Substitutions in a minibinder against a Bacillota VOC family protein

The target was a VOC family protein from Bacillota, or possibly one domain of it, with this sequence: MYQTITTNIMVLSVEETIQFYEEKLGFERILTVPEEGEHFVFAIMKKDNVSIMLQEKQSLIEEYKTLETNHIKPMFTLFITVDNVEKLYEELKDNVEIAKELHQTFYGKPEFAIFDNNQNILTISC

The starting design was an 86-residue minibinder: GLSEEARFLKQKYVIRDSNGKPQPILYVNISVEEPEEGIKAFGEILLKTLKSSEEFPPADVAKGHKMIIKDVEKSIEEKREELAAQ

Computed backbone of the complex, before any changes:
């Protein structure tokens, strides 16, 4: 039986990505590796019922050589549902890079998308 | 001989709740010269602690455990290299 799945995102800087998710999206760091110092290779971040993992590029490539790259280019997007899409858009629109402006889907739900600090696309809907 | 501090890895890991409060704190105290039993014992305590946390689904427990053990092993190797350079 499959149990759970959590995305593990390749990032250039774990510490800078922690700051982006904390300051812009209200995530909290739950675990960092190492705990001390100013350079992290891994972190787990959580907001409400949503968690993500962050792993430094070199550390992740050492684990899986097939991920080696000169440039991080995301091949996935994250789809996040929230209680109030318009409210979050107003909080974010002047503070992060917008990937797709707030709009209505053909079935009438509000939706937008942003870039994180690693150019990953986060789609916000309901 | 050399100081006992130089022959043991001493470091910590913190699991935080969703409010950022540290609960629990895990302390490492492992001989760098004969580390295998210390790593195994710490790994068992770590896994139990991660599993007991309400912050972690099974995938997060498994990856967090792996990453912490890798960090302990790397830290032990670095400390052994420092001893060998003396």
């Amino acid at each position: 039986m499959y149990q759970t799945i959590t995305t593990n995102i390749m990032v250039l800087s774990v510490e800078e990505t922690i700051q982006f998710y904390e300051e812009k999206l209200g995530f909290e760091r739950i675990l960092t590796v190492p705990e001390e110092g100013e350079h992290f290779v891994f972190a787990i971040m959580k907001k409400d019922n949503v968690s993500i993992m962050l792993q430094e590029k070199q550390s992740l490539i050492e684990e899986y050589k097939t991920l080696e790259t000169n440039h991080i280019k995301p091949m996935f997007t994250l789809f996040i549902t929230v209680d109030n899409v318009e409210k979050l858009y107003e909080e974010l629109k002047d503070n992060v890079e917008i990937a797709k402006e707030l709009h209505q889907t053909f079935y009438g739900k509000p939706e937008f998308a942003i870039f994180d600090n690693n150019q990953n696309i986060l789609t916000i809907s309901c | 001989g050399l100081s006992e501090e130089a022959r043991f890895l001493k470091q910590k890991y913190v699991i935080r709740d969703s409010n950022g409060k540290p609960q629990p704190i895990l302390y490492v105290n492992i001989s760098v010269e004969e580390p295998e039993e210390g790593i195994k014992a710490f790994g068992e305590i770590l896994l139990k602690t991660l599993k007991s946390s309400e912050e972690f689904p099974p995938a997060d427990v498994a990856k967090g455990h792996k990453m912490i053990i890798k960090d302990v092993e790397k830290s032990i190797e670095e400390k052994r290299e420092e001893l060998a350079a003396q």

The site lay mainly on the target's strands, where the hydrophobic Ile30, Leu31, Phe42, Ile44 and Met53 were accompanied by the polar Thr4, Thr6 and Ser51 and the charged Glu35, Glu36, Lys46 and Glu63. The binder met this surface with its first strand, its second helix and the loop leading into that helix. All structures and changes in binding described here came from a computational model, and none was measured.

1. Predicted binding after P57D was about the same as for the starting design, which was retained. In the binder's loop, aspartate lay against target Thr4 as proline had. Nearby, binder Asp60 lost its hydrogen bond and packing with target Thr6, and binder Ala59 left target Ile5, possibly because two closely spaced carboxylates repelled each other.

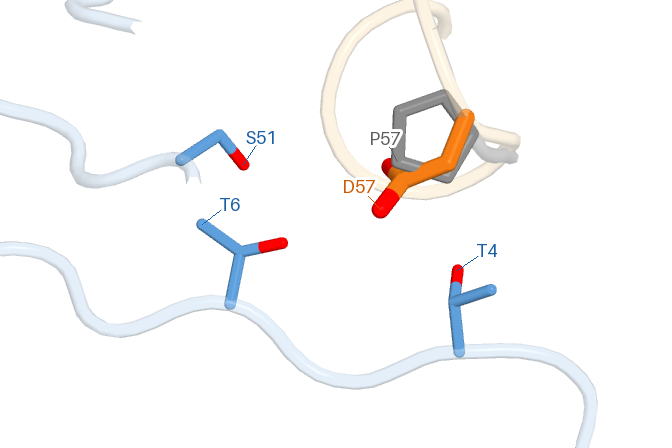
P57D beside target Thr4, Thr6 and Ser51, with the old side chain in gray, the new one in orange and target residues in blue. These views use one predicted model apiece and draw its polar contacts as dashes; only those that persist from model to model count as bonds in the text.

2. Where E55Y was made, modelled affinity was essentially preserved, and the substitution was not kept. This binder loop residue gave up a salt bridge to target Lys46 and contact with target Ile30, but held its backbone hydrogen bond to the lysine. The glutamate side chain therefore seemed to contribute little.

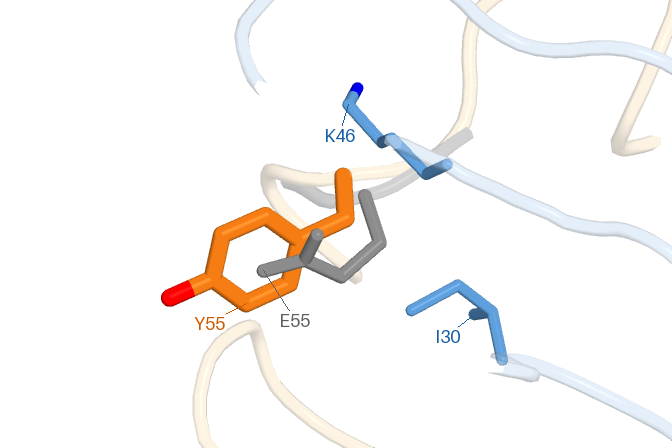
E55Y with target Ile30 and Lys46.

3. When the binder took on S18T, its predicted engagement hardly changed, so the starting design stood. Ser18, in a binder loop, had only grazed target Glu28 and Ile30. Threonine, larger by a methyl group, rested against target Lys46, and binder Ala59 gained packing with target Thr4, without evident benefit.

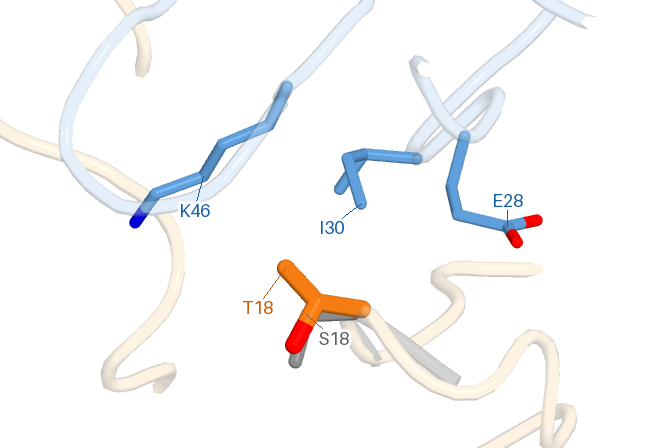
S18T with target Glu28, Ile30 and Lys46.

4. Predicted binding after D60M and E82K together was stronger, making this the best design so far. In the binder's second helix, Asp60 had hydrogen-bonded to target Thr6 and Ser51 and touched Thr6 and Ile44. Met60 gave up those bonds and spread across target Thr6, Ile44, Ser51, Ile52 and Met53. Binder Phe56 also reached target Leu31, while binder Pro57 moved from target Thr4 to Ile44 and Ser51. A flexible nonpolar side chain plausibly suited this partly hydrophobic patch better than a charge did. Binder position 82 made no stable target contact before or after, but the two substitutions were not tested separately.

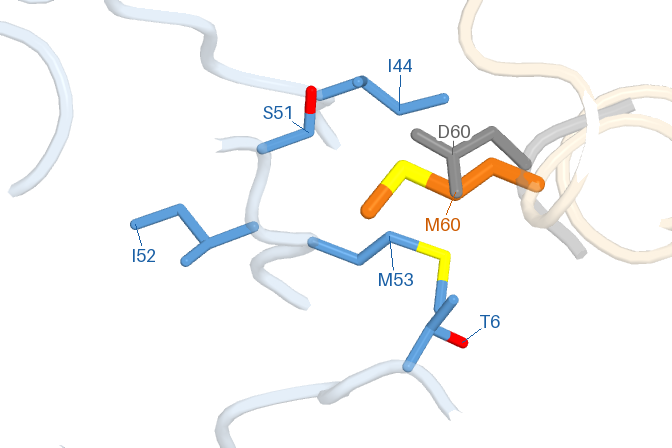
D60M with target Thr6, Ile44, Ser51, Ile52 and Met53.

5. Where G20P was made, computed affinity fell far below that of the best design so far, and glycine stayed. This binder loop residue had only brushed target Glu28, and proline made no lasting contact. Binder Glu55 lost its backbone hydrogen bond to target Lys46, and packing shifted elsewhere. Proline may have excluded a backbone shape that glycine allowed.

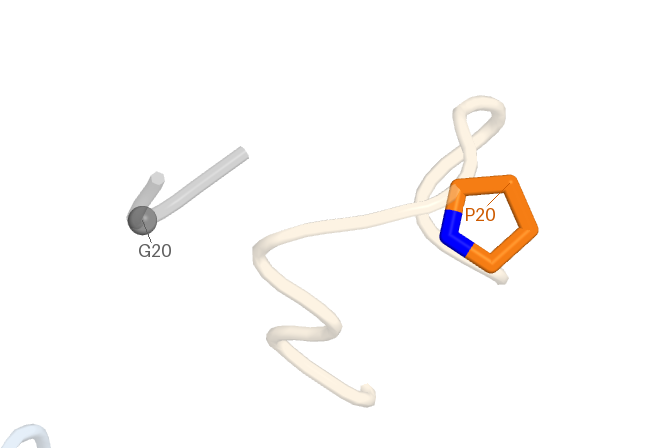
G20P, with the previous binder superimposed on the new pose.

6. With I15Q, the binder's predicted engagement was severely impaired, and the substitution was discarded. Ile15, in the first strand, had lightly touched target Ile30 and Leu31, whereas glutamine found no steady partner. Binder Arg16 lost its backbone pairing with target Ile30, and binder Lys12 left target Glu35 and Glu36. The hydrophobic isoleucine probably helped position the strand.

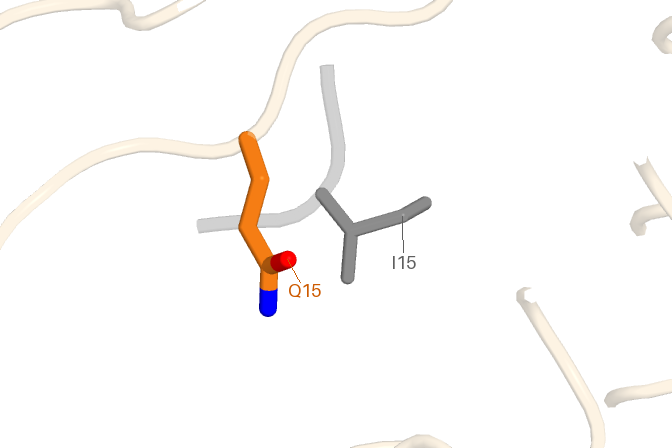
I15Q, with the previous binder superimposed on the new pose.

7. Predicted binding after P57D, now made alongside Met60 and Lys82, was stronger, and this became the best design so far. Binder Pro57 had rested on target Ile44 and Ser51; aspartate instead lay against Thr4 and hydrogen-bonded to Thr6. Target Thr4 also regained packing with binder Pro58 and a backbone hydrogen bond with binder Ala59. The contrast with step 1 suggested that removing Asp60 had freed the threonine hydroxyl and eliminated a competing negative charge.

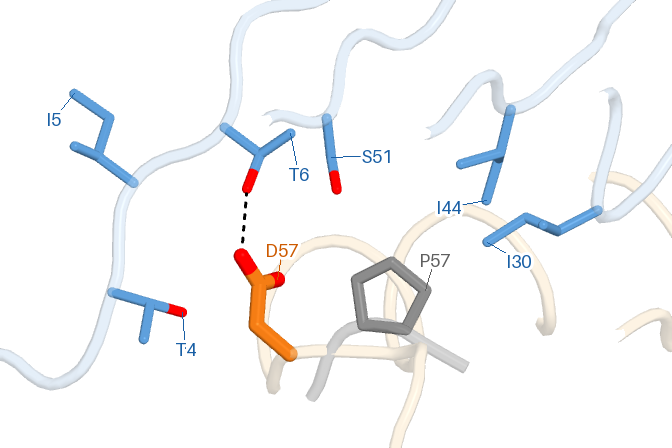
P57D with target Thr4, Ile5, Thr6, Ile30, Ile44 and Ser51.

8. Where G64A was made, modelled affinity held roughly level, and glycine was retained. Alanine generally stabilizes helices, but in the binder's second helix it only skimmed target Leu31 and Phe42, as glycine had, along with Ile44. One methyl group apparently added too little packing to matter.

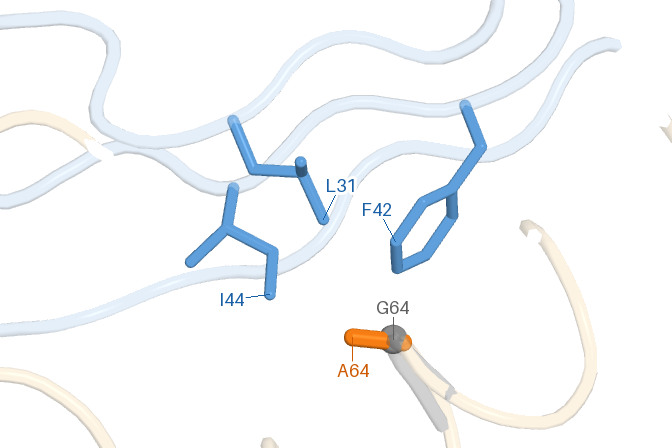
G64A with target Leu31, Phe42 and Ile44.

9. When the binder took on Y13L, its predicted engagement was impaired, so tyrosine stayed. Tyr13, in the first strand, had marginal contact with target Thr32 and Glu35, and leucine had none that persisted. Among other losses, the salt bridge from binder Arg16 to target Glu35 broke. The aromatic ring may have supported the strand's placement.

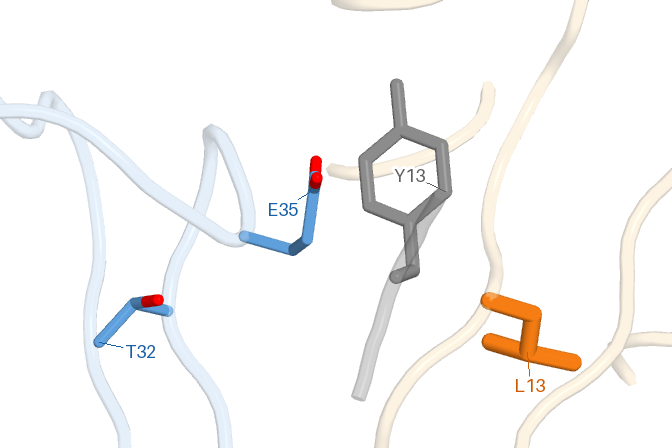
Y13L with target Thr32 and Glu35.

10. Computed binding after P58S was about the same, and serine was not adopted. At the start of the binder's second helix, proline's packing against target Thr4 gave way to hydrogen bonds with Gln3 and Thr4. Such bonds compete with water, which could explain the lack of a net gain.

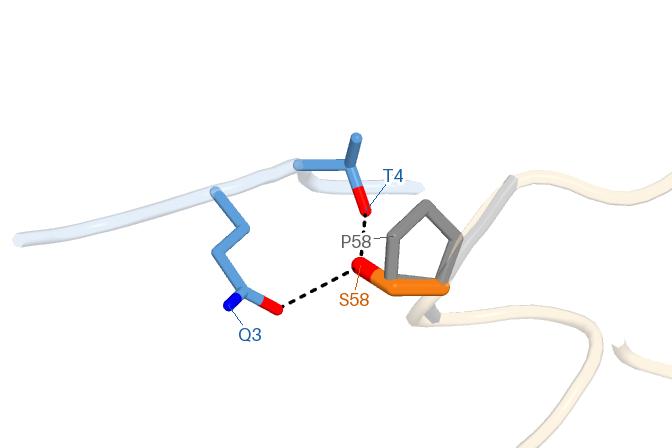
P58S with target Gln3 and Thr4.

11. Where I15T was made, predicted affinity dropped sharply, and isoleucine was kept. The light contacts with target Ile30 and Leu31 disappeared, binder Lys12 again left target Glu35 and Glu36, and binder Arg16 came off target Arg29. Threonine shares isoleucine's strand-favoring branching, so this step and step 6 together pointed to a need for nonpolar bulk.

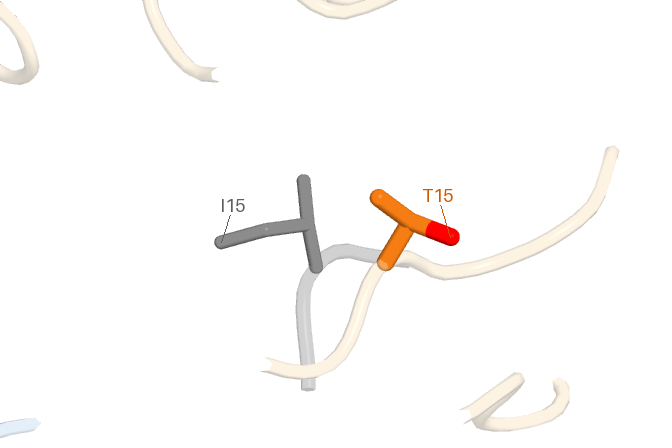
I15T, with the previous binder superimposed on the new pose.

12. With K66R, the binder's modelled engagement was largely preserved, and lysine remained. Both side chains formed a salt bridge from the second helix to target Glu63, suggesting that either positive group served.

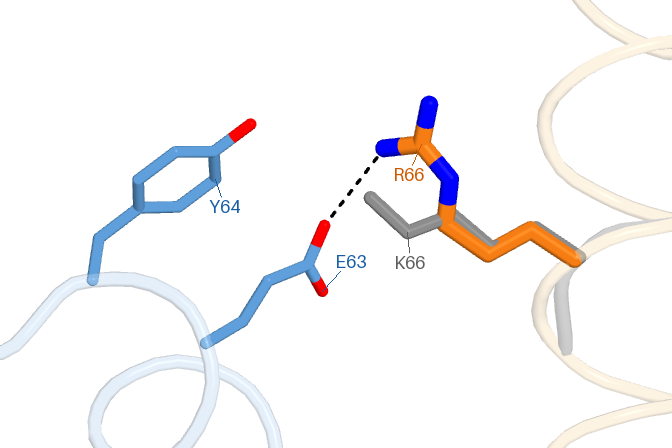
K66R with target Glu63 and Tyr64.

13. Predicted binding after F56D was much weaker, and the substitution was rejected. From the binder's loop, Phe56 had covered target Ile30, Leu31 and Ile44, and aspartate held none of them. Backbone hydrogen bonds from binder Glu55 to target Lys46 and from binder Ala59 to target Thr4 also vanished. A small charged group was probably a poor match for this hydrophobic patch and left the loop unanchored.

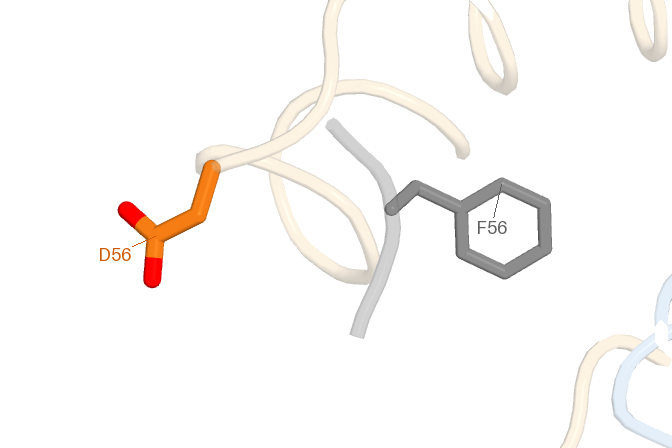
F56D, with the previous binder superimposed on the new pose.

14. Where P24V was made, computed affinity climbed, giving a new best design so far. Neither residue, in the binder's second strand, made steady contact with the target, so the contacts did not explain the gain. Valine favors strands and supplies the backbone amide hydrogen that proline lacks, which may have steadied the binder's fold.

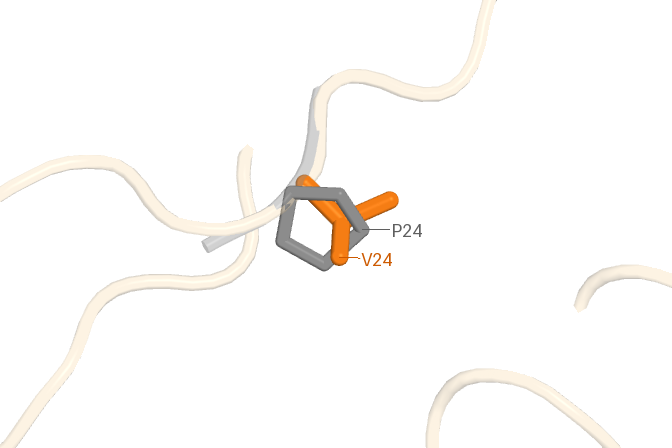
P24V, with no target residue near enough to be shown.

15. When the binder took on K12N, its predicted engagement was about unchanged, and lysine was retained. Lys12 had reached from the first strand to target Glu35 and Glu36, which the shorter, neutral asparagine scarcely met. Loss of these contacts was thus unlikely, by itself, to explain the declines in steps 6 and 11.

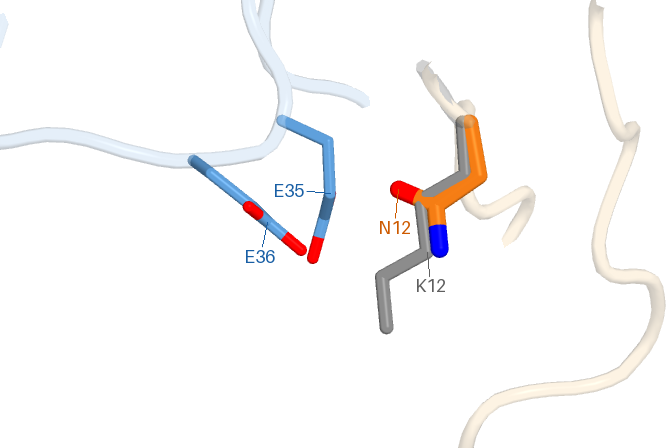
K12N with target Glu35 and Glu36.

16. Modelled binding after S18V and D57N together was far weaker, and neither loop substitution was kept. Binder Asn57 maintained the packing with target Thr4 and the hydrogen bond to Thr6, while binder Val18 lost serine's faint contacts with target Glu28, Ile30 and Lys46. The first strand also lost packing with target Arg29, Glu35 and Glu36. The cause could have been the missing charge at position 57, the missing hydroxyl at position 18 (which threonine had preserved in step 3), or both.

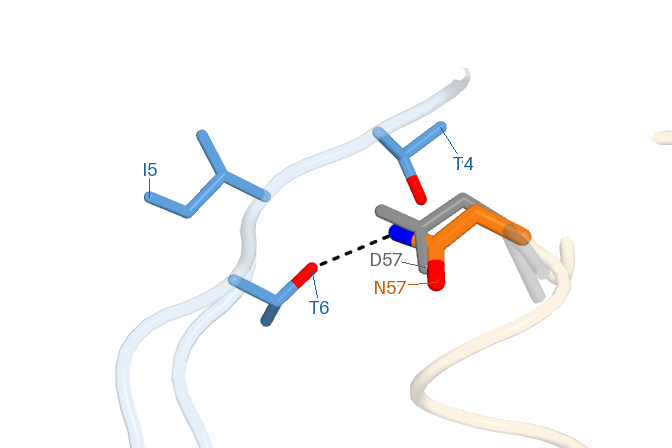
D57N with target Thr4, Ile5 and Thr6.

17. Where V14A was made, predicted affinity was roughly maintained, and valine stayed. This residue in the binder's first strand exchanged packing against target Glu35 for a backbone hydrogen bond to it, while binder Lys12 slipped off the same glutamate. The changes may have offset one another.

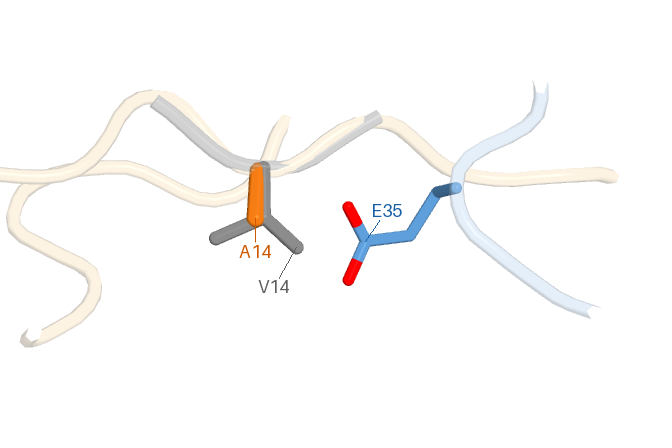
V14A with target Glu35.

18. With E55D, the binder's computed engagement stayed much the same, and the substitution was set aside. The shorter acid lost the salt bridge to target Lys46 but kept the packing and backbone hydrogen bond. As in step 2, the salt bridge appeared dispensable.

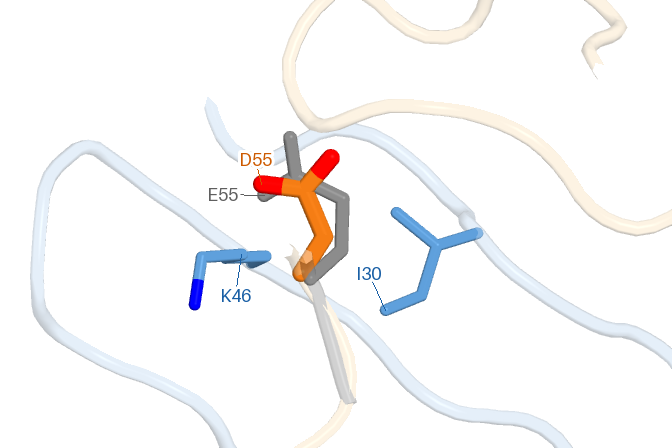
E55D with target Ile30 and Lys46.

19. Predicted binding after E54K was about the same, and glutamate was retained. Glu54, in the binder's loop, had only glancing contact with target Lys46, and lysine had no stable partner. The position probably lay too far out for charge reversal to matter.

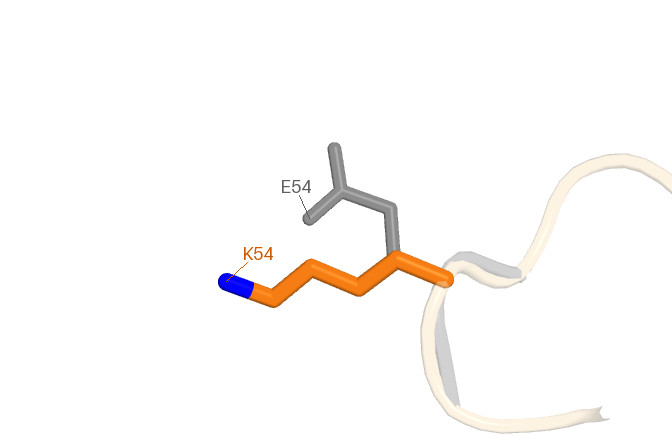
E54K, with no target residue near enough to be shown.

The best design overall came from step 14 and carried P24V, P57D, D60M and E82K. It was predicted to bind far better than the starting design, through a confidently modelled interface.

Its sequence was: GLSEEARFLKQKYVIRDSNGKPQVILYVNISVEEPEEGIKAFGEILLKTLKSSEEFDPAMVAKGHKMIIKDVEKSIEEKREKLAAQ

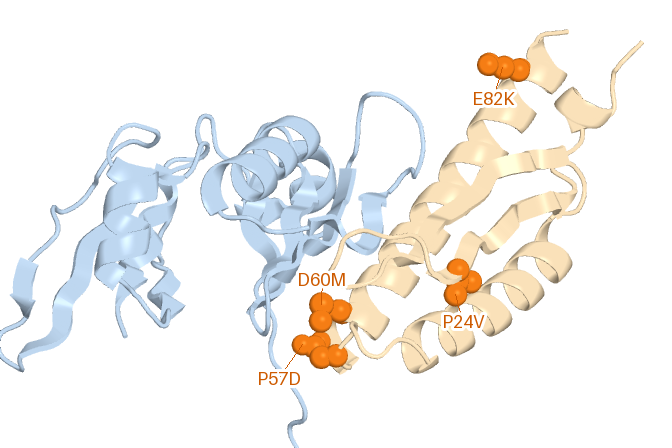
The final complex, with the target in pale blue, the binder in pale orange and side chains that differ from the start as orange spheres.

For this target, the predictions favored a hydrophobic center, with a large nonpolar residue such as binder Phe56 over target Ile30, Leu31 and Ile44. Binder Met60, introduced together with Lys82, extended that packing to target Met53. Beside it, they favored binder Asp57 bonding to target Thr6, but only in the design that no longer carried Asp60. Backbone hydrogen bonds joined binder Arg16, Glu55 and Ala59 to target Ile30, Lys46 and Thr4, respectively. Along the second helix, binder Lys63, Lys66 and Lys70 paired with target Glu63, while binder Met67 and Ile68 met target Phe42 and Leu31; of these five, only position 66 was varied, and arginine served about equally well.

The predictions also favored residues that seemed to shape the binder while hardly contacting the target: nonpolar Ile15, aromatic Tyr13, flexible Gly20 and strand-forming Val24. They disfavored aspartate at binder position 56, polar residues at 15, leucine at 13, proline at 20, and S18V combined with D57N. The substitutions tried at binder positions 12, 14, 54, 55, 58 and 64 made little predicted difference.